Nanobody substitutions against a Streptomyces head-tail adaptor protein

Target, the Streptomyces head-tail adaptor protein: MGTERVWAYRVEEPHGSHGWRPHGGPSHRWRGRVTTESRSEDAKYVAALVTTDLVTEWKVNGVSEQHVRVIVWAGEEGTGPEDAVFTLEIRPNVDGK

Starting nanobody, numbered sequentially along its chain: QVQLQESGGGLVQAGESLRLSCAASGGTSSLETMGWFRQAPGKEREFVASILLRINVYYAMDFVKGRFTISRDNSKNTLYLQMNSLKPEDTAVYYCAADKRPSFSDDDEDFDYWGQGTQVTVSS

The two are predicted to dock like this:
Amino acid sequence: MGTERVWAYRVEEPHGSHGWRPHGGPSHRWRGRVTTESRSEDAKYVAALVTTDLVTEWKVNGVSEQHVRVIVWAGEEGTGPEDAVFTLEIRPNVDGK
Amino acid sequence: QVQLQESGGGLVQAGESLRLSCAASGGTSSLETMGWFRQAPGKEREFVASILLRINVYYAMDFVKGRFTISRDNSKNTLYLQMNSLKPEDTAVYYCAADKRPSFSDDDEDFDYWGQGTQVTVSS
Repeated sequence: MGTERVWAYRVEEPHGSHGWRPHGGPSHRWRGRVTTESRSEDAKYVAALVTTDLVTEWKVNGVSEQHVRVIVWAGEEGTGPEDAVFTLEIRPNVDGK
Repeated sequence: QVQLQESGGGLVQAGESLRLSCAASGGTSSLETMGWFRQAPGKEREFVASILLRINVYYAMDFVKGRFTISRDNSKNTLYLQMNSLKPEDTAVYYCAADKRPSFSDDDEDFDYWGQGTQVTVSS
């Protein structure tokens, strides 16, 4: 019926002048794996789920919008956007991107 | 039953602006994504831009950046597409689409609900 697939993801925040580091501090809470069961549930779906959960948590906790990127890999977690299947960058005051 | 109704299309000259609206009604609390697609004569329907409704995060194709802006009015369940600096190649039927899943998909098969479309014609 469906096609089961595993996705790895990591949310990162800016660090230094051009670098990135895992978002959420030492707990590594915004990285992990998601298993999907249908073709329509691909990397873009996983990125949207992670983004929705992240921003919802910010709103619930009264935290201002933050500059982050959400990176999704097929299967195992990779190095960064260069080996990812989908990357979304979220910037405060984004209009159209 | 979710219903989407587009408006605001018409005939304009190249370089002019146009604002499309999409009014959503009927069971709209279940929607997680809304967006715009367009279909030019003889071409496949293509994604323009979308928004995750719960968090107002936008996603758009490169060809719209700097010219088109997607936005919404939460109080009226209305999605907008502001189109500036229009070109003849923007001539198309513009469709409002929605889905119950949050997604950054650009595939029309991933959207369950559709409006009837509004024609935009840009003359040179």

All structures and binding effects described here are computed predictions, not laboratory measurements.

1. What happens with Y58->R in the binder's CDR2 and F104->Y in CDR3? The mutant comes out behind in the prediction, with no reliable placement on the target. In the starting design, Y58 only grazes target V94 and K97, while F104 lies against helix residues A47, A48 and T51 and strand residues F86 and L88. A hydroxyl may suit that mostly nonpolar patch poorly, though the arginine could also be responsible. The starting design remains the parent sequence.

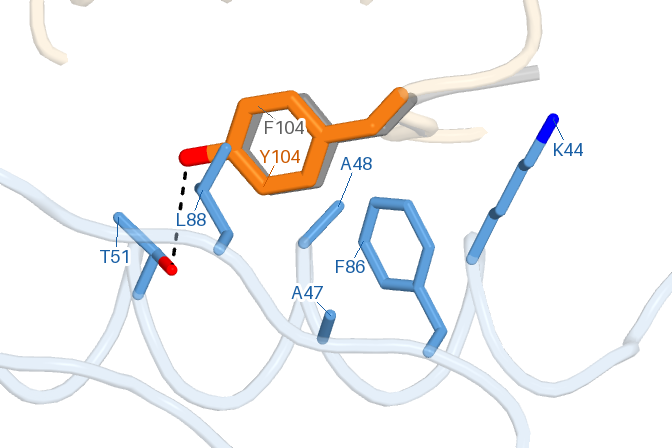
F104->Y beside target A47, A48, T51, F86 and L88, with the old side chain gray, the new one orange and target residues blue. Throughout, dashed lines are the polar contacts of just the one model drawn; only those that persist from model to model count as bonds in the text.

2. How does CDR3 respond to S103->T with F104->T? The modelled interface deteriorates sharply, and the binding position becomes uncertain. S103 only brushes target K44, Y45 and A48, so the likelier cost is the phenylalanine ring, whose reach from helix to strand threonine cannot match. Neither substitution is kept.

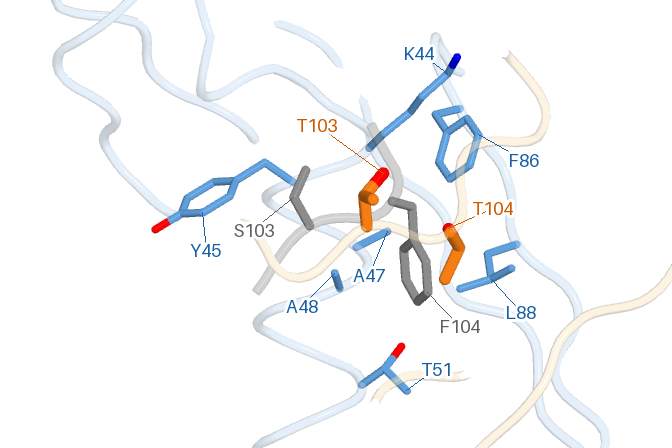
F104->T and S103->T among target K44, Y45, A47, A48, T51, F86 and L88.

3. What does S105->D do alone in CDR3? It comes out behind in the prediction and is dropped. The serine makes little contact with target K44. An aspartate might seem a natural partner for that lysine, but it sits close to target D42, and repulsion between the acids probably explains the loss.

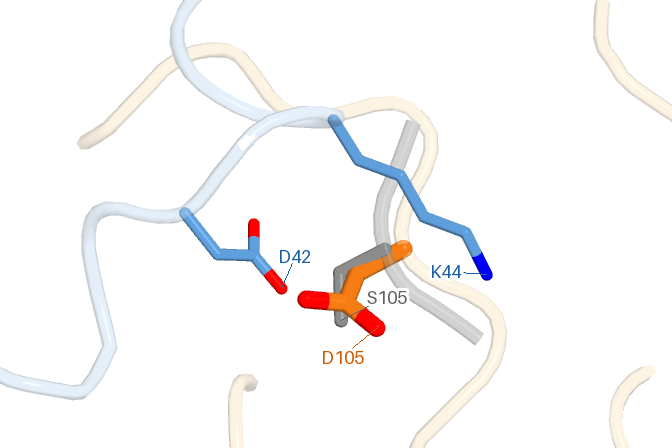
S105->D near target D42 and K44.

4. What follows from R101->F and P102->E in CDR3? The modelled interface improves, and this mutant becomes the parent sequence. R101 hydrogen-bonds to target S40 and rests on Y45; F101 gives up the bond but lies against S40, E41 and Y45, plausibly a good fit for a flat ring. E102 trades proline's contact with target A48 and L49 for a hydrogen bond to T52. Elsewhere, binder Y59 settles against target L88, and binder S103 bonds to the backbone of Y45. The gain cannot be assigned to either substitution alone.

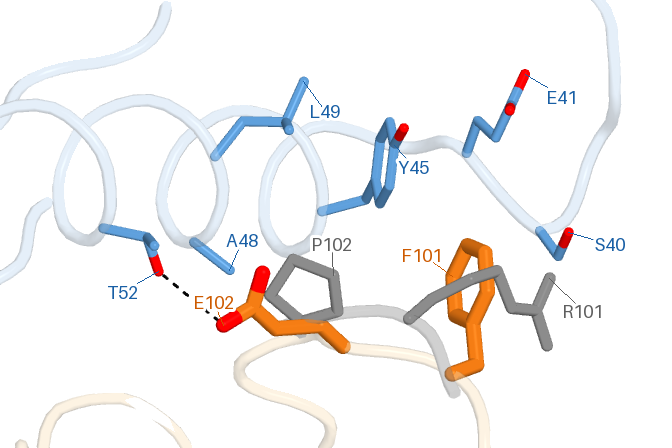
R101->F and P102->E with target S40, E41, Y45, A48, L49 and T52.

5. How do Y58->K in CDR2 and S105->I in CDR3 fare? They fall far behind in the prediction, with no dependable binding arrangement, and the parent sequence stands. Both original residues are peripheral: Y58 skims target L88, and S105 skims K44. The mutant adds a positive charge and a branched hydrophobic group, but such faint contacts do not explain so large a loss.

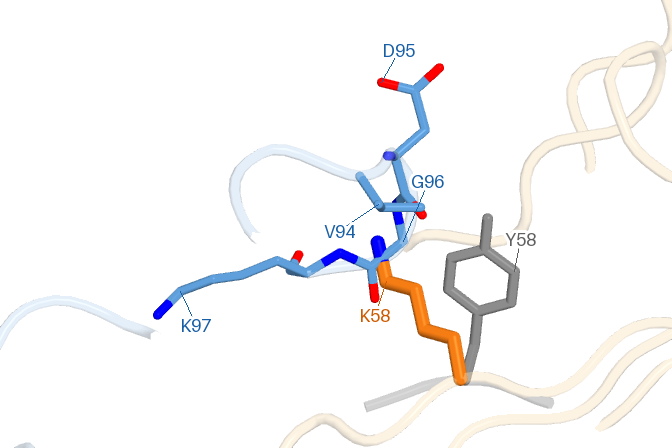
Y58->K laid onto the parent's pose, near target V94, D95, G96 and K97.

6. What comes of N56->F in CDR2 with F101->Y and D106->F in CDR3? The modelled interface deteriorates greatly, and the mutant, which has no clear placement, is set aside. N56 hardly reaches target K97, F101 covers S40, E41 and Y45, and D106 lies against K44 and forms a salt bridge with it. Phenylalanine cannot make that bridge, a possible cost, although the new bulk at 56 or hydroxyl at 101 may also matter.

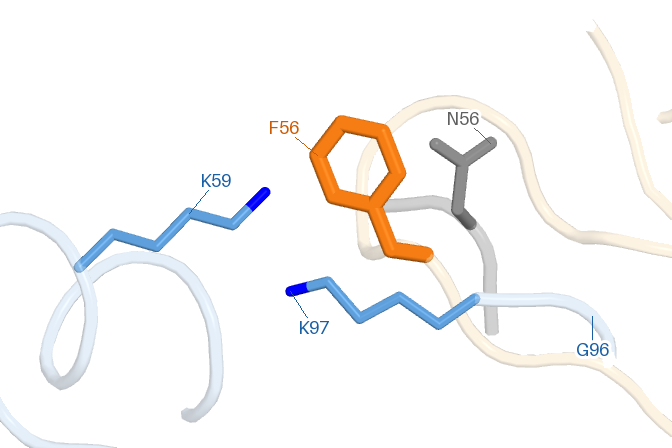
N56->F superimposed on the parent's pose, beside target K59, G96 and K97.

7. Where do Y58->I, E102->R and D106->T leave the design? It comes out far behind in the prediction, without a trustworthy pose, so the parent sequence stays. Binder Y58 has little contact to lose, but E102 hydrogen-bonds to target T52 and D106 pairs with K44. Reversing one negative charge and removing another may disturb both interactions, though their effects are not separated here.

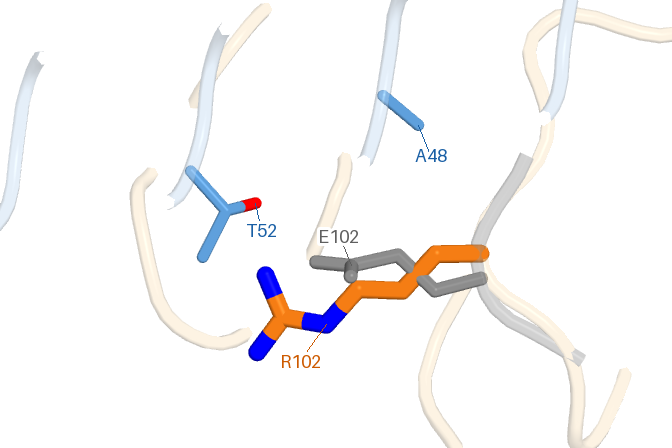
E102->R placed in the parent's pose, next to target A48 and T52.

8. What is the effect of Y59->V in CDR2 with S103->W and S105->Q in CDR3? The modelled interface deteriorates severely, no convincing pose emerges, and all three are discarded. Valine may be too short to reach target F86 and L88 as Y59 does. Tryptophan lacks the hydroxyl of S103, which bonds to the backbone of target Y45, and could crowd the helix. S105 has only its glancing contact with K44 at stake.

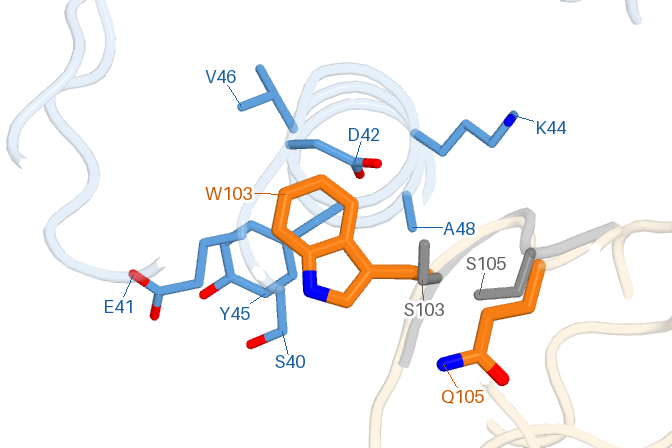
S103->W and S105->Q overlaid on the parent's pose, near target S40, E41, D42, K44, Y45 and A48.

9. How does the binder take Y58->N, Y59->F and D106->E? This mutant lands far behind in the prediction, cannot be placed with confidence, and is not kept. Y58 is marginal, phenylalanine preserves the ring that Y59 sets against target F86 and L88, and glutamate preserves the charge that D106 offers K44. The missing hydroxyl or longer acid might matter, but the contacts give no clear explanation.

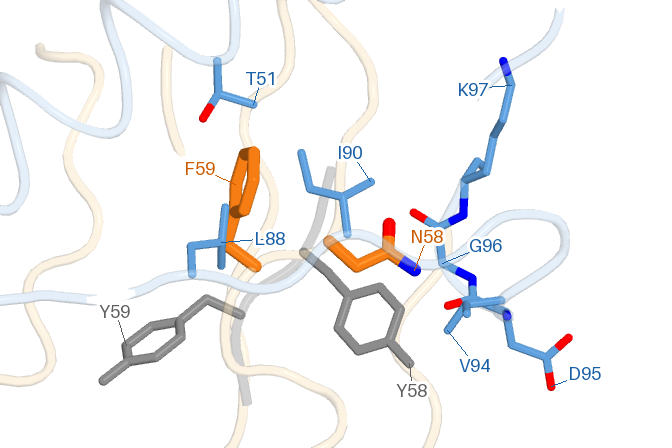
Y59->F and Y58->N set onto the parent's pose, with target T51, L88, I90, V94 and K97.

10. What does D106->T do by itself? The modelled interface deteriorates steeply and loses its defined pose, leaving the parent sequence in place. The aspartate both rests against target K44 and pairs with its charge. Neutral threonine cannot form a salt bridge, which suggests that this parent depends heavily on the interaction.

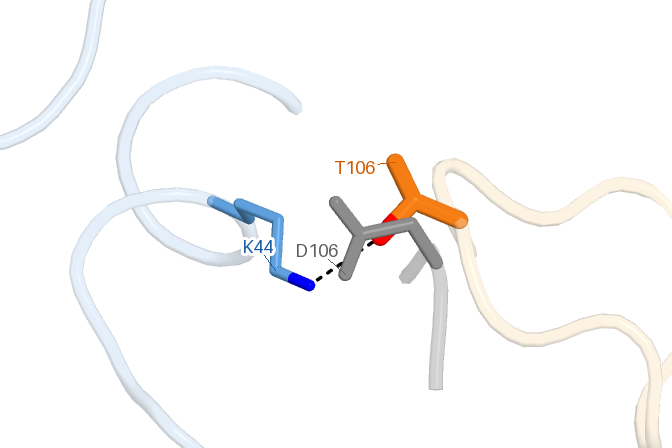
D106->T beside target K44.

11. What results from I51->R and Y58->E in CDR2 with S103->D in CDR3? The combination comes out far behind in the prediction, has no settled pose, and is dropped. Binder I51 makes no lasting target contact, so arginine there might act by disturbing the nanobody's own packing. Y58 just brushes target L88. Aspartate at 103, normally unable to donate a hydrogen bond, could lose serine's link to the backbone of target Y45. Any of these may contribute.

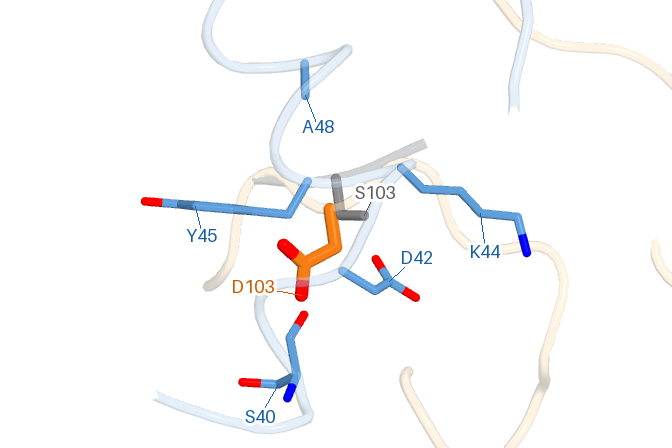
S103->D modelled onto the parent's pose, near target S40, D42, K44, Y45 and A48.

12. What changes with E102->L in CDR3? The modelled interface improves, making this mutant the parent sequence. Leucine gives up the hydrogen bond to target T52 and nestles against A48 and L49, where the original proline sat. Binder S103 also loses its bond to the backbone of Y45. Covering this nonpolar part of the helix appears to be worth more than those polar links.

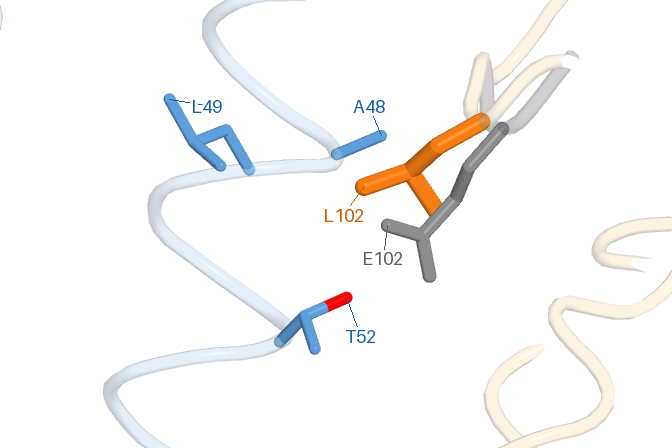
E102->L with target A48, L49 and T52.

13. How does D106->T fare now that position 102 is leucine? It comes out behind in the prediction, though less drastically than before, and is not carried forward. The salt bridge with target K44 dwindles to a faint touch, and binder L102 loses contact with L49. The bridge seems to help hold CDR3 against the helix in this parent too.

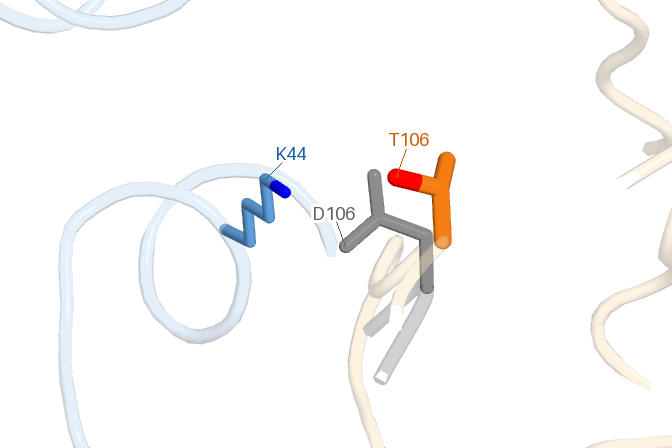
D106->T next to target K44.

14. What do I55->V in CDR2 and D99->S in CDR3 bring? The mutant comes out ahead in the prediction and takes over as the parent sequence. The shorter valine stays on target T52 and V55 but leaves T51. Meanwhile binder V57 gains contact with target I90, and binder F104 with K44. Position 99 has no persistent target contact either way. A smaller residue at 55 may let the loops seat more closely, but an indirect effect of the serine is also possible.

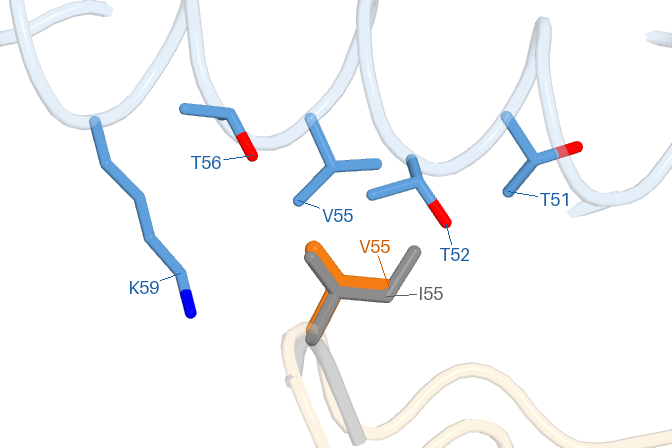
Binder I55->V beside target T51, T52, V55, T56 and K59.

15. What happens when F101->M accompanies F104->T? The modelled interface deteriorates greatly, and both are rejected. Methionine merely grazes target S40, abandoning the ring's contact with E41 and Y45. T104 retains the parent's backbone-to-backbone hydrogen bond with target K44 and adds another to that backbone, but no longer packs against K44, A47 or T51. Binder L102 picks up Y45, while Y59 loses F86. The extra hydrogen bond apparently cannot make up for the two missing rings.

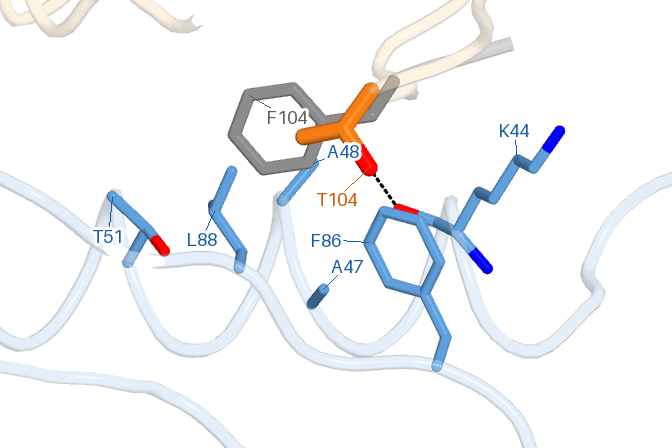
F104->T among target K44, A47, A48, T51, F86 and L88.

16. How do R54->L in CDR2 and F104->I in CDR3 compare with the parent sequence? They finish far behind in the prediction and are not adopted. Position 54 only skims target T52 and K59 with either residue. I104 keeps the backbone bond to K44 and still meets A47, A48, F86 and L88, but loses packing against K44 and T51; binder L102 gains Y45. Hydrophobicity alone seems insufficient without the ring's breadth, although R54->L may share the blame.

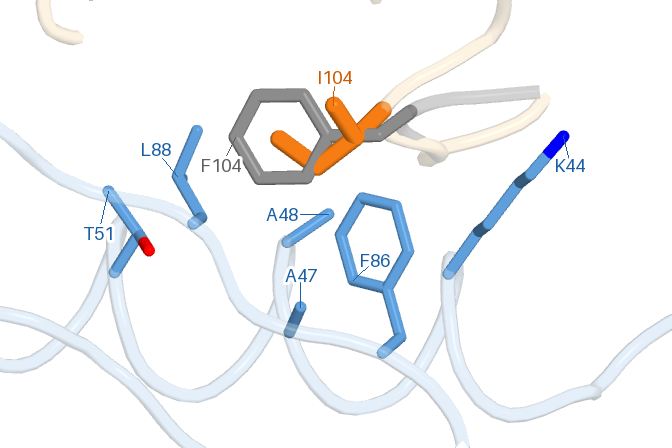
F104->I with target K44, A47, A48, T51, F86 and L88.

17. What comes of Y58->S in CDR2 with D106->T and F111->Y in CDR3? The modelled interface improves, and all three enter the parent sequence. Position 58 still only brushes target L88, position 111 has no regular target contact, and T106 loses the salt bridge to K44. These contacts do not explain the gain. Since D106->T alone hurts earlier parents, the accompanying substitutions or the changed background presumably compensate.

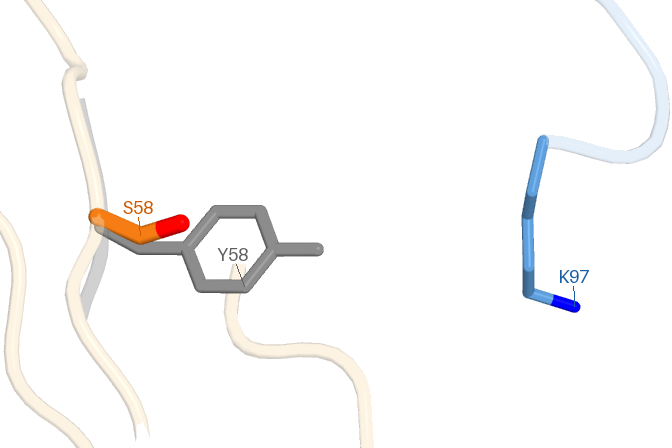
Y58->S near target K97.

The best design overall is this last mutant, which has a confidently modelled interface and comes out far ahead of the start in the prediction. It carries I55->V, Y58->S, D99->S, R101->F, P102->L, D106->T and F111->Y.

Final sequence: QVQLQESGGGLVQAGESLRLSCAASGGTSSLETMGWFRQAPGKEREFVASILLRVNVSYAMDFVKGRFTISRDNSKNTLYLQMNSLKPEDTAVYYCAASKFLSFSTDDEDYDYWGQGTQVTVSS

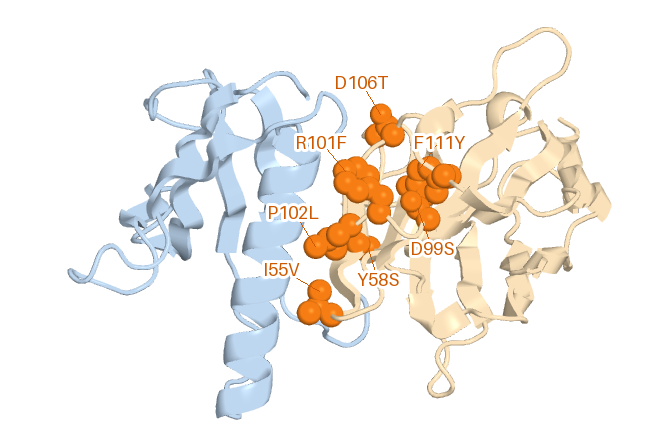
The whole final complex, with the target pale blue, the binder pale orange and side chains that differ from the start shown as orange spheres.

The predictions favor a largely hydrophobic face covering the target's helix and neighboring strand. In the binder's CDR3, that means phenylalanine at 104 spanning target K44, A47, A48, T51, F86 and L88, a ring at 101 over S40, E41 and Y45, and leucine rather than glutamate at 102 against A48 and L49. A small serine at 103 rests on Y45. Every mutant replacing F104 falls behind, although each also carries another substitution.

In CDR2, the favored side chains are aliphatic or aromatic: binder L52 on target A48, binder V55 on target T52 and V55, binder V57 on target T51 and I90, and binder Y59 on target F86 and L88.

The predictions argue against an acid at binder position 105, near target D42, and against trading broad nonpolar contact for extra hydrogen bonds. Removing the salt bridge from binder D106 to target K44 calls for caution: its loss alone is costly in the model, yet the best design does without it.